Fitting a Nanobody to a Transposase Helix-Turn-Helix Protein

How does a binder cover a surface that is greasy in some places and polar in others? Hydrocarbon side chains favor burial, while charged and hydrogen-bonding groups pay for losing their water unless they find a partner. Our target, a transposase helix-turn-helix domain-containing protein from Cyanophyceae, poses this problem with a mostly helical site that mixes leucines and a phenylalanine with histidines and charged residues.

The target sequence, which may be one domain of the protein, is: MKNPLHYIHKYPHRTKRLLGIDFQQFLQLLEQAELSHTERQAELERQKVRINAKGGGRKPLLSVAEEVCLCLFYLRHYPTFEVLGLQFGVSKTEANDTVHYWLKILRVLLPASLRRTCGIKKQ

The starting nanobody is: QLQLVESGGGLVQAGGSMRLSCAASGSLGIAEYGWHRQAPGKQRELVAAIYRRVTYYDDSVKGRFTISRDNTKNTVYLQMNSLKVEDTAVYYCARRDLDPSGTEYWGQGTQVTVSS

Folding the sequences together gives this model.
Amino acid sequence: MKNPLHYIHKYPHRTKRLLGIDFQQFLQLLEQAELSHTERQAELERQKVRINAKGGGRKPLLSVAEEVCLCLFYLRHYPTFEVLGLQFGVSKTEANDTVHYWLKILRVLLPASLRRTCGIKKQ
Amino acid sequence: QLQLVESGGGLVQAGGSMRLSCAASGSLGIAEYGWHRQAPGKQRELVAAIYRRVTYYDDSVKGRFTISRDNTKNTVYLQMNSLKVEDTAVYYCARRDLDPSGTEYWGQGTQVTVSS
């Protein structure tokens, strides 16, 4: 079975039920999320002491779109992290880490009304 | 009414490359464009999609296919590399408007045949 990102691309009208925002809002969020993610990764790279050439890192298992989808799906449905990992083809630990990473970013990117709709609590 | 015309299909050997084009009769606008494929006896499946700079790929084509758009030419592309026999299908370009109507536009399709 394909993950929820595949499902909403096939059935966009279902997105609000699955993620708490509609498909247009989700795509607009992804555009902002890609930029924020790229900026954070560049900042982390600048902070490292360079010892070896690039190529030591592993390719991420999930795209930004899949990770944001995973985070919104978690906030909408509150599956266990084990179930969430099964849904997206990652380990329980990877699902947990993905949710925590994206929660920080999404709190900044989403207006207050959409944060409530997506189940993002105040910090 | 908006029309989508696919081109660039044909016969290619496995391991080869091919680029499909989807020419729109008007501005690409604020919509999601996608490439779908349908192999004989199978359901049509979404292969790749693009909205502005945000892209989506099916797992079966990640790393091999690249979707892109050129707003000045009103054209959406699918670059297909490392082609496999399993990629043999009719490829369709589609547009989905993101307003509440959700209107879909489809091209007529272009055949891609990957020979071993």
């Amino acid at each position: 079975m394909k993950n929820p990102l595949h499902y909403i691309h096939k059935y966009p009208h279902r997105t609000k039920r699955l993620l708490g925002i509609d498909f247009q809002q989700f795509l607009q969020l992804l555009e902002q999320a890609e930029l924020s993610h790229t900026e954070r990764q560049a900042e982390l790279e600048r902070q490292k002491v360079r010892i070896n050439a690039k190529g030591g890192g592993r390719k991420p298992l999930l795209s930004v779109a899949e990770e944001v989808c995973l985070c919104l799906f978690y906030l909408r449905h509150y599956p266990t992290f084990e179930v969430l990992g099964l849904q997206f083809g990652v380990s329980k630990t990877e699902a947990n880490d993905t949710v925590h990473y994206w929660l920080k970013i999404l709190r900044v990117l989403l207006p207050a009304s959409l944060r409530r709709t997506c189940g993002i609590k105040k910090q | 009414q908006l029309q989508l015309v696919e081109s660039g299909g044909g016969l290619v050997q496995a391991g080869g490359s091919m680029r499909l084009s989807c020419a729109a009769s008007g501005s690409l606008g604020i919509a999601e464009y996608g490439w779908h494929r349908q192999a004989p006896g199978k359901q049509r499946e979404l292969v790749a999609a693009i909205y502005r700079r945000v892209t989506y790929y099916d797992d079966s084509v990640k790393g091999r296919f690249t979707i892109s758009r050129d707003n000045t030419k009103n054209t959406v592309y699918l670059q297909m590399n490392s082609l496999k026999v399993e990629d043999t299908a009719v490829y369709y370009c589609a547009r989905r408007d993101l307003d509440p109507s959700g209107t879909e536009y489809w091209g007529q399709g272009t055949q891609v045949t990957v020979s071993s």

Residues are numbered sequentially along each chain, without an antibody numbering scheme. Every structure and change in binding here comes from a model's assessment of each variant's interface, and none is measured.

At the start, binder E32 in CDR1 hydrogen-bonds to target H9. In CDR2, Y51, R52 and V54 lie along target L27, L30 and E31, while Y56 covers target L5, H6 and H9. In CDR3, R96 meets target P12, and L98 meets target F23, Q24 and L27. Each trial makes replacements in the best binder so far, the incumbent, and is compared with it.

Say we engineer E32->T/Y56->L/R96->I into the binder. Gain, loss, or no real change in binding? A predicted loss. The original residues supply hydrogen bonds to target H6 and H9 and packing that includes target L5, P12 and F23. The variant cannot be placed confidently, so its contacts are unknown, and no single replacement can take the blame.

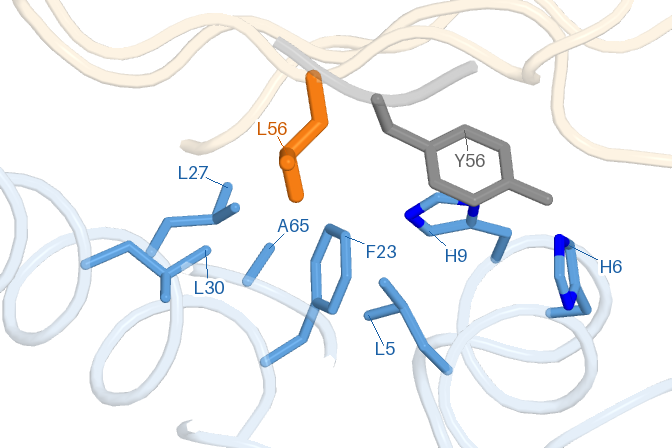
Binder Y56->L near target L5, H6 and H9, with the old side chain gray, the new one orange and target residues blue. Throughout, dashed lines are the polar contacts of just the one model drawn; the description keeps to bonds found in a majority of the models.

What does R52->Y do to affinity for the target? It lowers it, by prediction. Arginine lies against target E31 and forms a salt bridge with it, whereas tyrosine yields no dependable model of the complex. A neutral ring cannot supply that charge pairing, which may explain the decline.

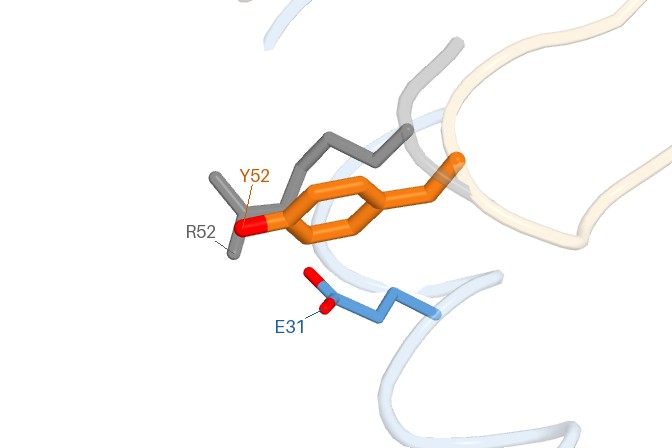
Binder R52->Y beside target E31.

What happens to binding if we go with E32->D? It is expected to weaken. Glutamate bonds to target H9 and rests on target F23 and L27; with aspartate, the binder's placement is uncertain. The charge is the same but the chain is a methylene shorter, suggesting that reach matters.

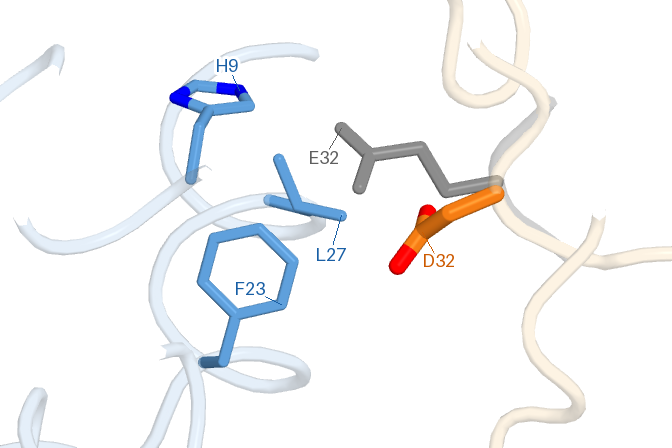
Binder E32->D laid onto the incumbent's pose, with target H9, F23 and L27.

Suppose we introduce Y51->Q. Is that a gain, a loss, or neither? A computed loss. Tyrosine packs against target L27, and the glutamine variant has no reliable fit. A flexible polar amide is probably a poorer cover for leucine than a broad ring.

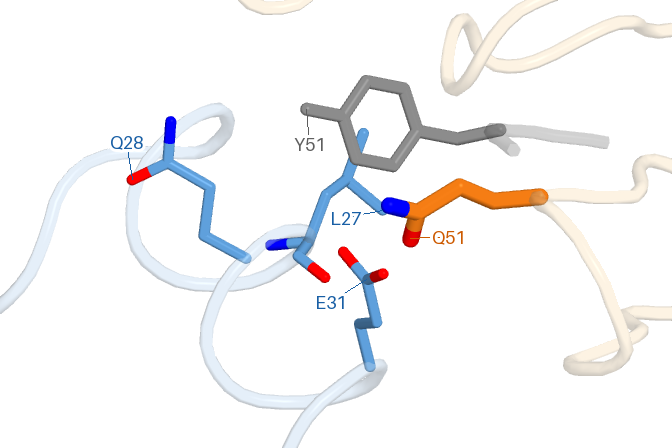
Binder Y51->Q near target L27, Q28 and E31.

Can you tell me what Y56->V/R96->W/L98->V does to affinity? Predicted affinity falls. The valines shorten side chains that cover the target patches around H6 and F23, while tryptophan puts a bulky ring where arginine meets target P12. Without a trustworthy structure, we cannot separate these effects.

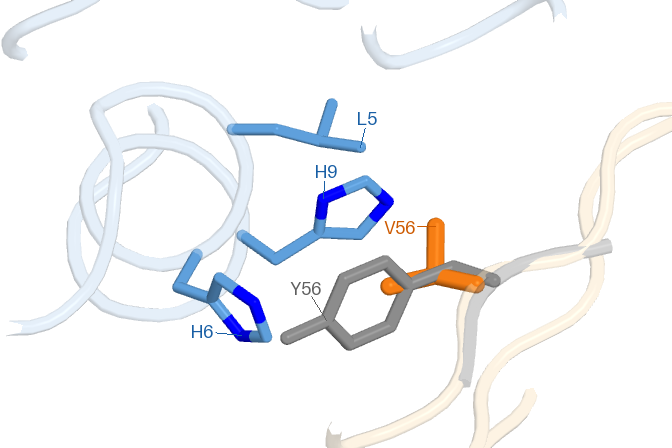
Binder Y56->V superimposed on the incumbent's pose, with target L5, H6 and H9.

What happens if we choose T55->P/Y56->F/R96->V? Modelled binding improves, and this becomes the incumbent. Phenylalanine gives up tyrosine's hydrogen bond to target H6 but still covers target L5, H6 and H9. Valine meets target P12 as arginine does, and position 55 has no steady contact before or after.

The binder also shifts. Its L46 gains a backbone hydrogen bond to target H6 and packing against target K10, and its D58 gains a hydrogen bond to target H6. Meanwhile, binder E32 leaves target L27, and binder R52 loses target E31. The hydroxyl at 56 appears dispensable in this setting, but the credit belongs to the replacements together.

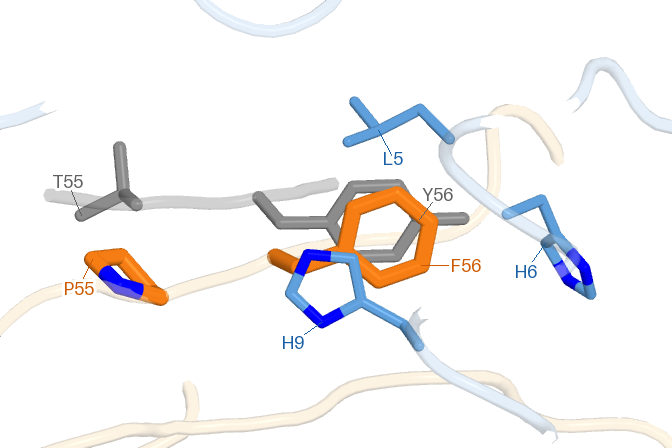
Binder T55->P/Y56->F, with target L5, H6 and H9.

Say we now make E32->T alone. Gain, loss, or little change? A large predicted loss. Glutamate bonds to target H9 and touches target F23, while the threonine variant finds no convincing placement. Threonine can form hydrogen bonds, but like aspartate it is probably too short to make this one.

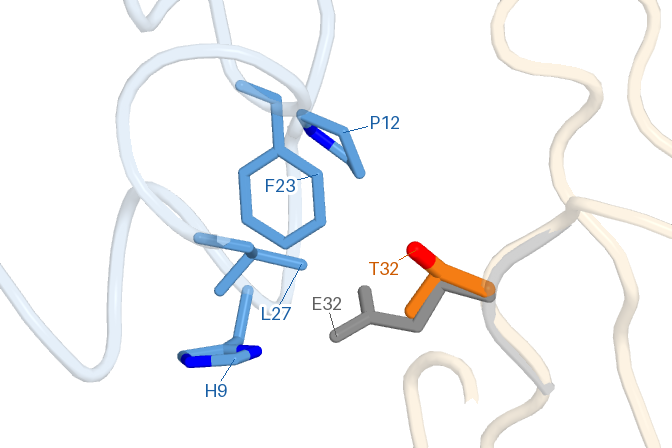
Binder E32->T laid onto the incumbent's pose, near target H9, P12, F23 and L27.

What does D97->Q do to affinity? It lowers the computed affinity. Neither residue touches the target steadily, yet the binder moves. Its E32 regains target L27 and its R52 regains target E31, while its L46 loses target H6 and K10 and its D58 stops packing on target H6. Direct contacts at 97 do not explain the result.

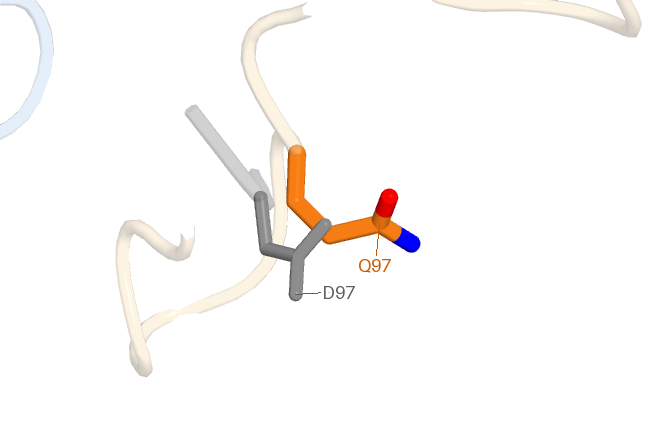
Binder D97->Q, with no target residue close enough to be drawn.

How does binding respond to E32->F/F56->V/G102->N? It is predicted to get much weaker. Position 32 loses the ability to bond to target H9, position 56 loses the ring covering target L5, H6 and H9, and asparagine replaces a glycine with no steady contact. The resulting complex is too uncertain to show which matters most.

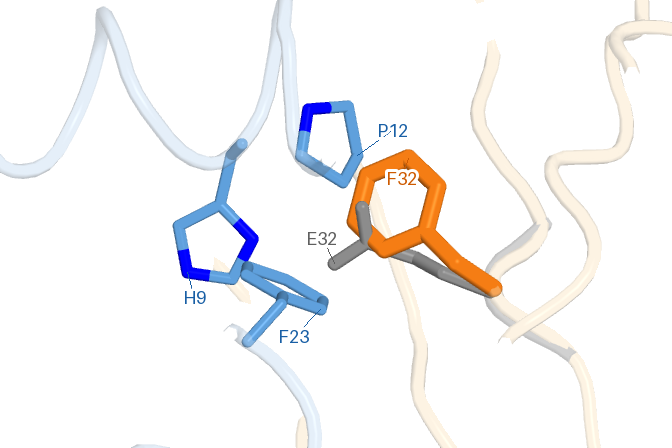
Binder E32->F overlaid on the incumbent's pose, with target H9, P12 and F23.

Suppose we build in G102->Y. Gain, loss, or no real change? A predicted gain, and we carry it forward. Where glycine has no side chain to offer, tyrosine lies against target P12, H13 and F23. Aromatic rings pack well on proline and on other rings, which plausibly helps here. Elsewhere, binder R52 recovers its salt bridge with target E31 and binder V54 meets target L30, although binder L46 leaves target K10.

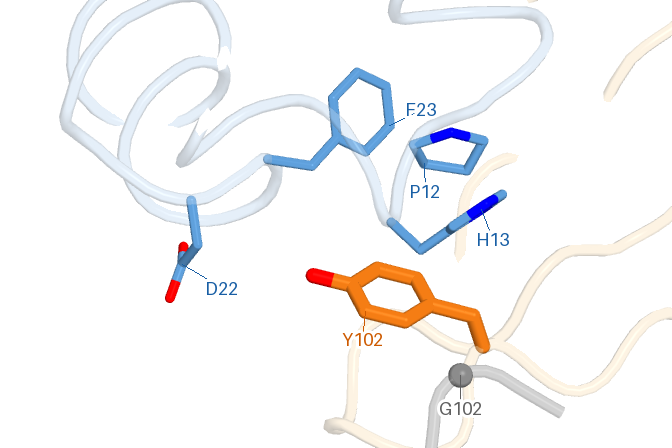
Binder G102->Y near target P12, H13, D22 and F23.

What does Y102->L do to affinity for the target? It lowers it sharply in the model. Leucine keeps target P12 and H13 but misses target F23, and the binder shifts. Being hydrophobic seems insufficient here; tyrosine's length and flat face may both count.

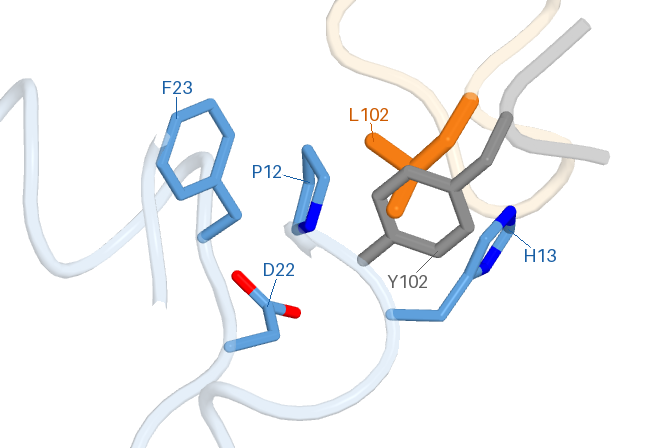
Binder Y102->L near target P12, H13, D22 and F23.

What happens to binding with F56->L? It is computed to become far weaker. Leucine retains target L5 and H9 but loses target H6, which also loses its hydrogen bond from binder D58. New contacts of binder E32 with target L27 and binder V54 with target E34 do not compensate. The ring probably spans this stretch of helix in a way leucine cannot.

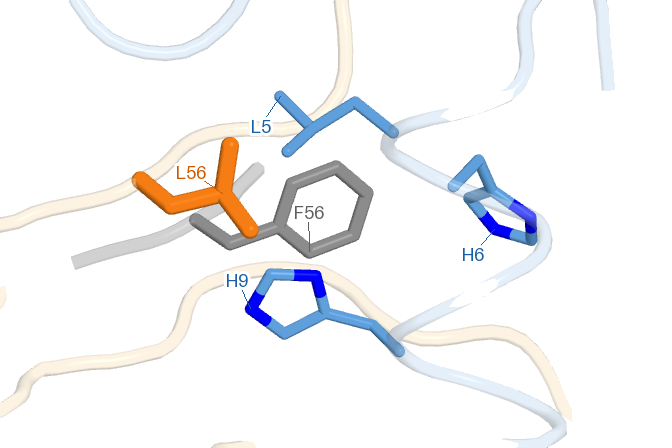
Binder F56->L beside target L5, H6 and H9.

Say we put in R52->M. Do we gain, lose, or stay level? We lose predicted binding. Arginine packs and pairs with target E31, whereas methionine only grazes it. Methionine is long and flexible but neutral, so this trial joins the tyrosine replacement at 52 in pointing to the value of positive charge.

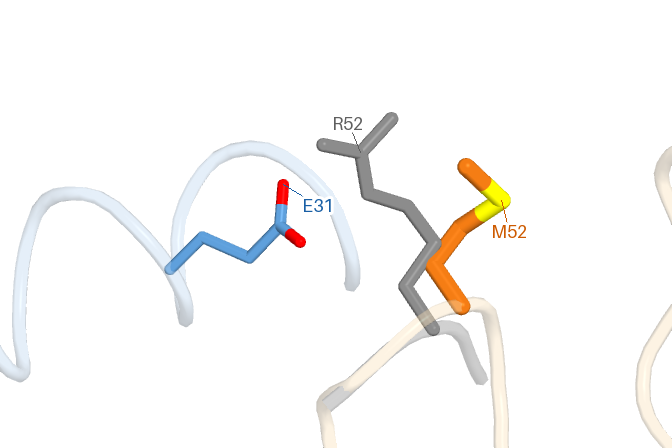
Binder R52->M beside target E31.

Can you say what D58->N does to affinity? Expected affinity drops steeply. Aspartate forms a salt bridge with target K2 and both bonds to and rests on target H6. With asparagine, the model settles on no clear arrangement. Since the side chains are nearly the same size, losing the charged carboxylate is the likely cause.

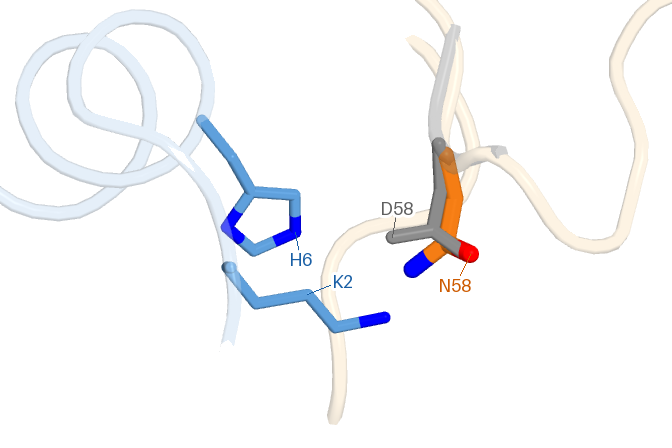
Binder D58->N laid onto the incumbent's pose, with target K2 and H6.

What happens if we go with A49->S/L98->F/Y102->I? Modelled binding gets much weaker. In the incumbent, A49 just brushes target H9, L98 meets target F23 and Q24, and Y102 covers target P12, H13 and F23. The variant's contacts cannot be read with confidence. Losing the ring at 102 is a reasonable suspect, given the leucine result there, but the other replacements may contribute.

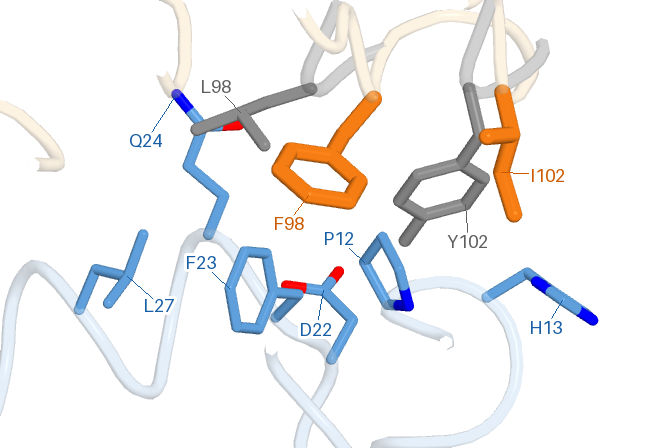
Binder L98->F/Y102->I overlaid on the incumbent's pose, near target P12, H13, F23 and Q24.

Imagine we engineer F56->R. Gain, loss, or no real change? A large computed loss. Phenylalanine's packing on target L5, H6 and H9 gives way to a complex with no reliable geometry. Arginine is costly to remove from water, and those residues offer no negative charge in return, which may account for the outcome.

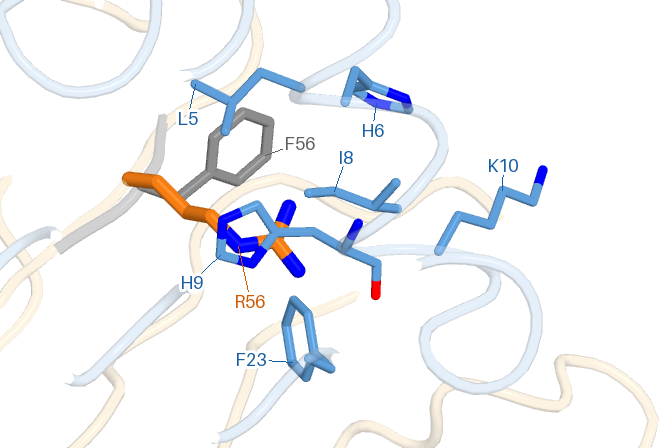
Binder F56->R superimposed on the incumbent's pose, near target L5, H6, H9 and K10.

What does E32->Y do to affinity for the target? It raises predicted affinity, and the variant becomes the incumbent. Tyrosine keeps glutamate's hydrogen bond to target H9 and its contact with target F23, and adds packing on target H9 and L27. The gain comes despite binder D58 losing its hydrogen bond to target H6 and binder K62 losing a salt bridge with target E66. A ring with a polar tip seems to suit this mixed patch: aspartate and threonine lack the reach, and phenylalanine, tried only alongside other replacements, lacks the hydroxyl.

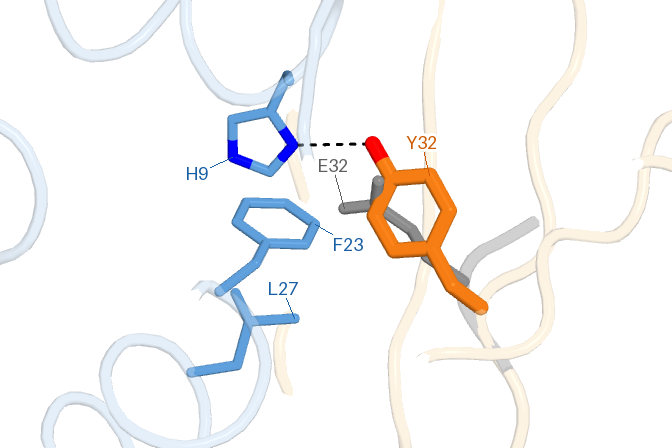
Binder E32->Y beside target H9, F23 and L27.

The best design overall carries E32->Y/T55->P/Y56->F/R96->V/G102->Y. It is predicted to bind far better than the start, with moderate confidence in its modelled interface.

Its sequence is: QLQLVESGGGLVQAGGSMRLSCAASGSLGIAYYGWHRQAPGKQRELVAAIYRRVPFYDDSVKGRFTISRDNTKNTVYLQMNSLKVEDTAVYYCARVDLDPSYTEYWGQGTQVTVSS

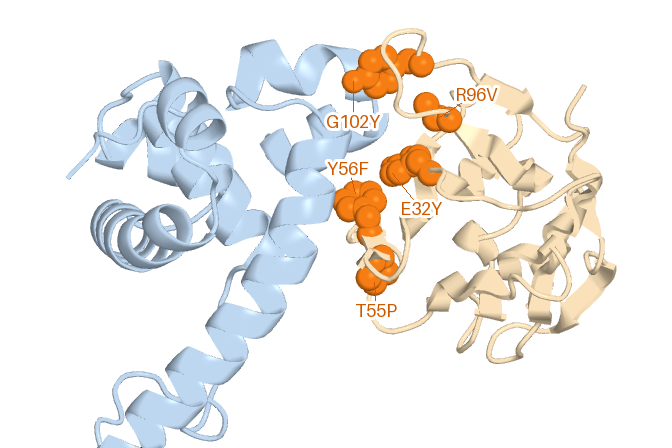
The whole final complex, with the target pale blue, the binder pale orange and side chains that differ from the start as orange spheres.

So what does this target want from a binder? The predictions favor aromatic side chains over its histidines and their hydrophobic neighbors: tyrosine at binder 32 to bond to target H9 while covering target F23 and L27, phenylalanine at 56 across target L5, H6 and H9, and tyrosine at 102 against target P12 and H13. They also favor keeping binder Y51, which in the final model rests on target L27 and hydrogen-bonds to target Q24. Binder V54 and L98 add packing around target L30 and F23, respectively, though neither is tested alone, and binder P55 and V96 are supported only as part of a group.

Around that packing, the predictions favor complementary charges, with binder D58 facing target K2 and binder R52 facing target E31. They argue against neutralizing either binder residue, shortening the side chain at 32, or trading the rings at 51, 56 and 102 for the nonaromatic side chains tried. They also favor leaving binder D97 in place, even though it makes no steady contact with the target.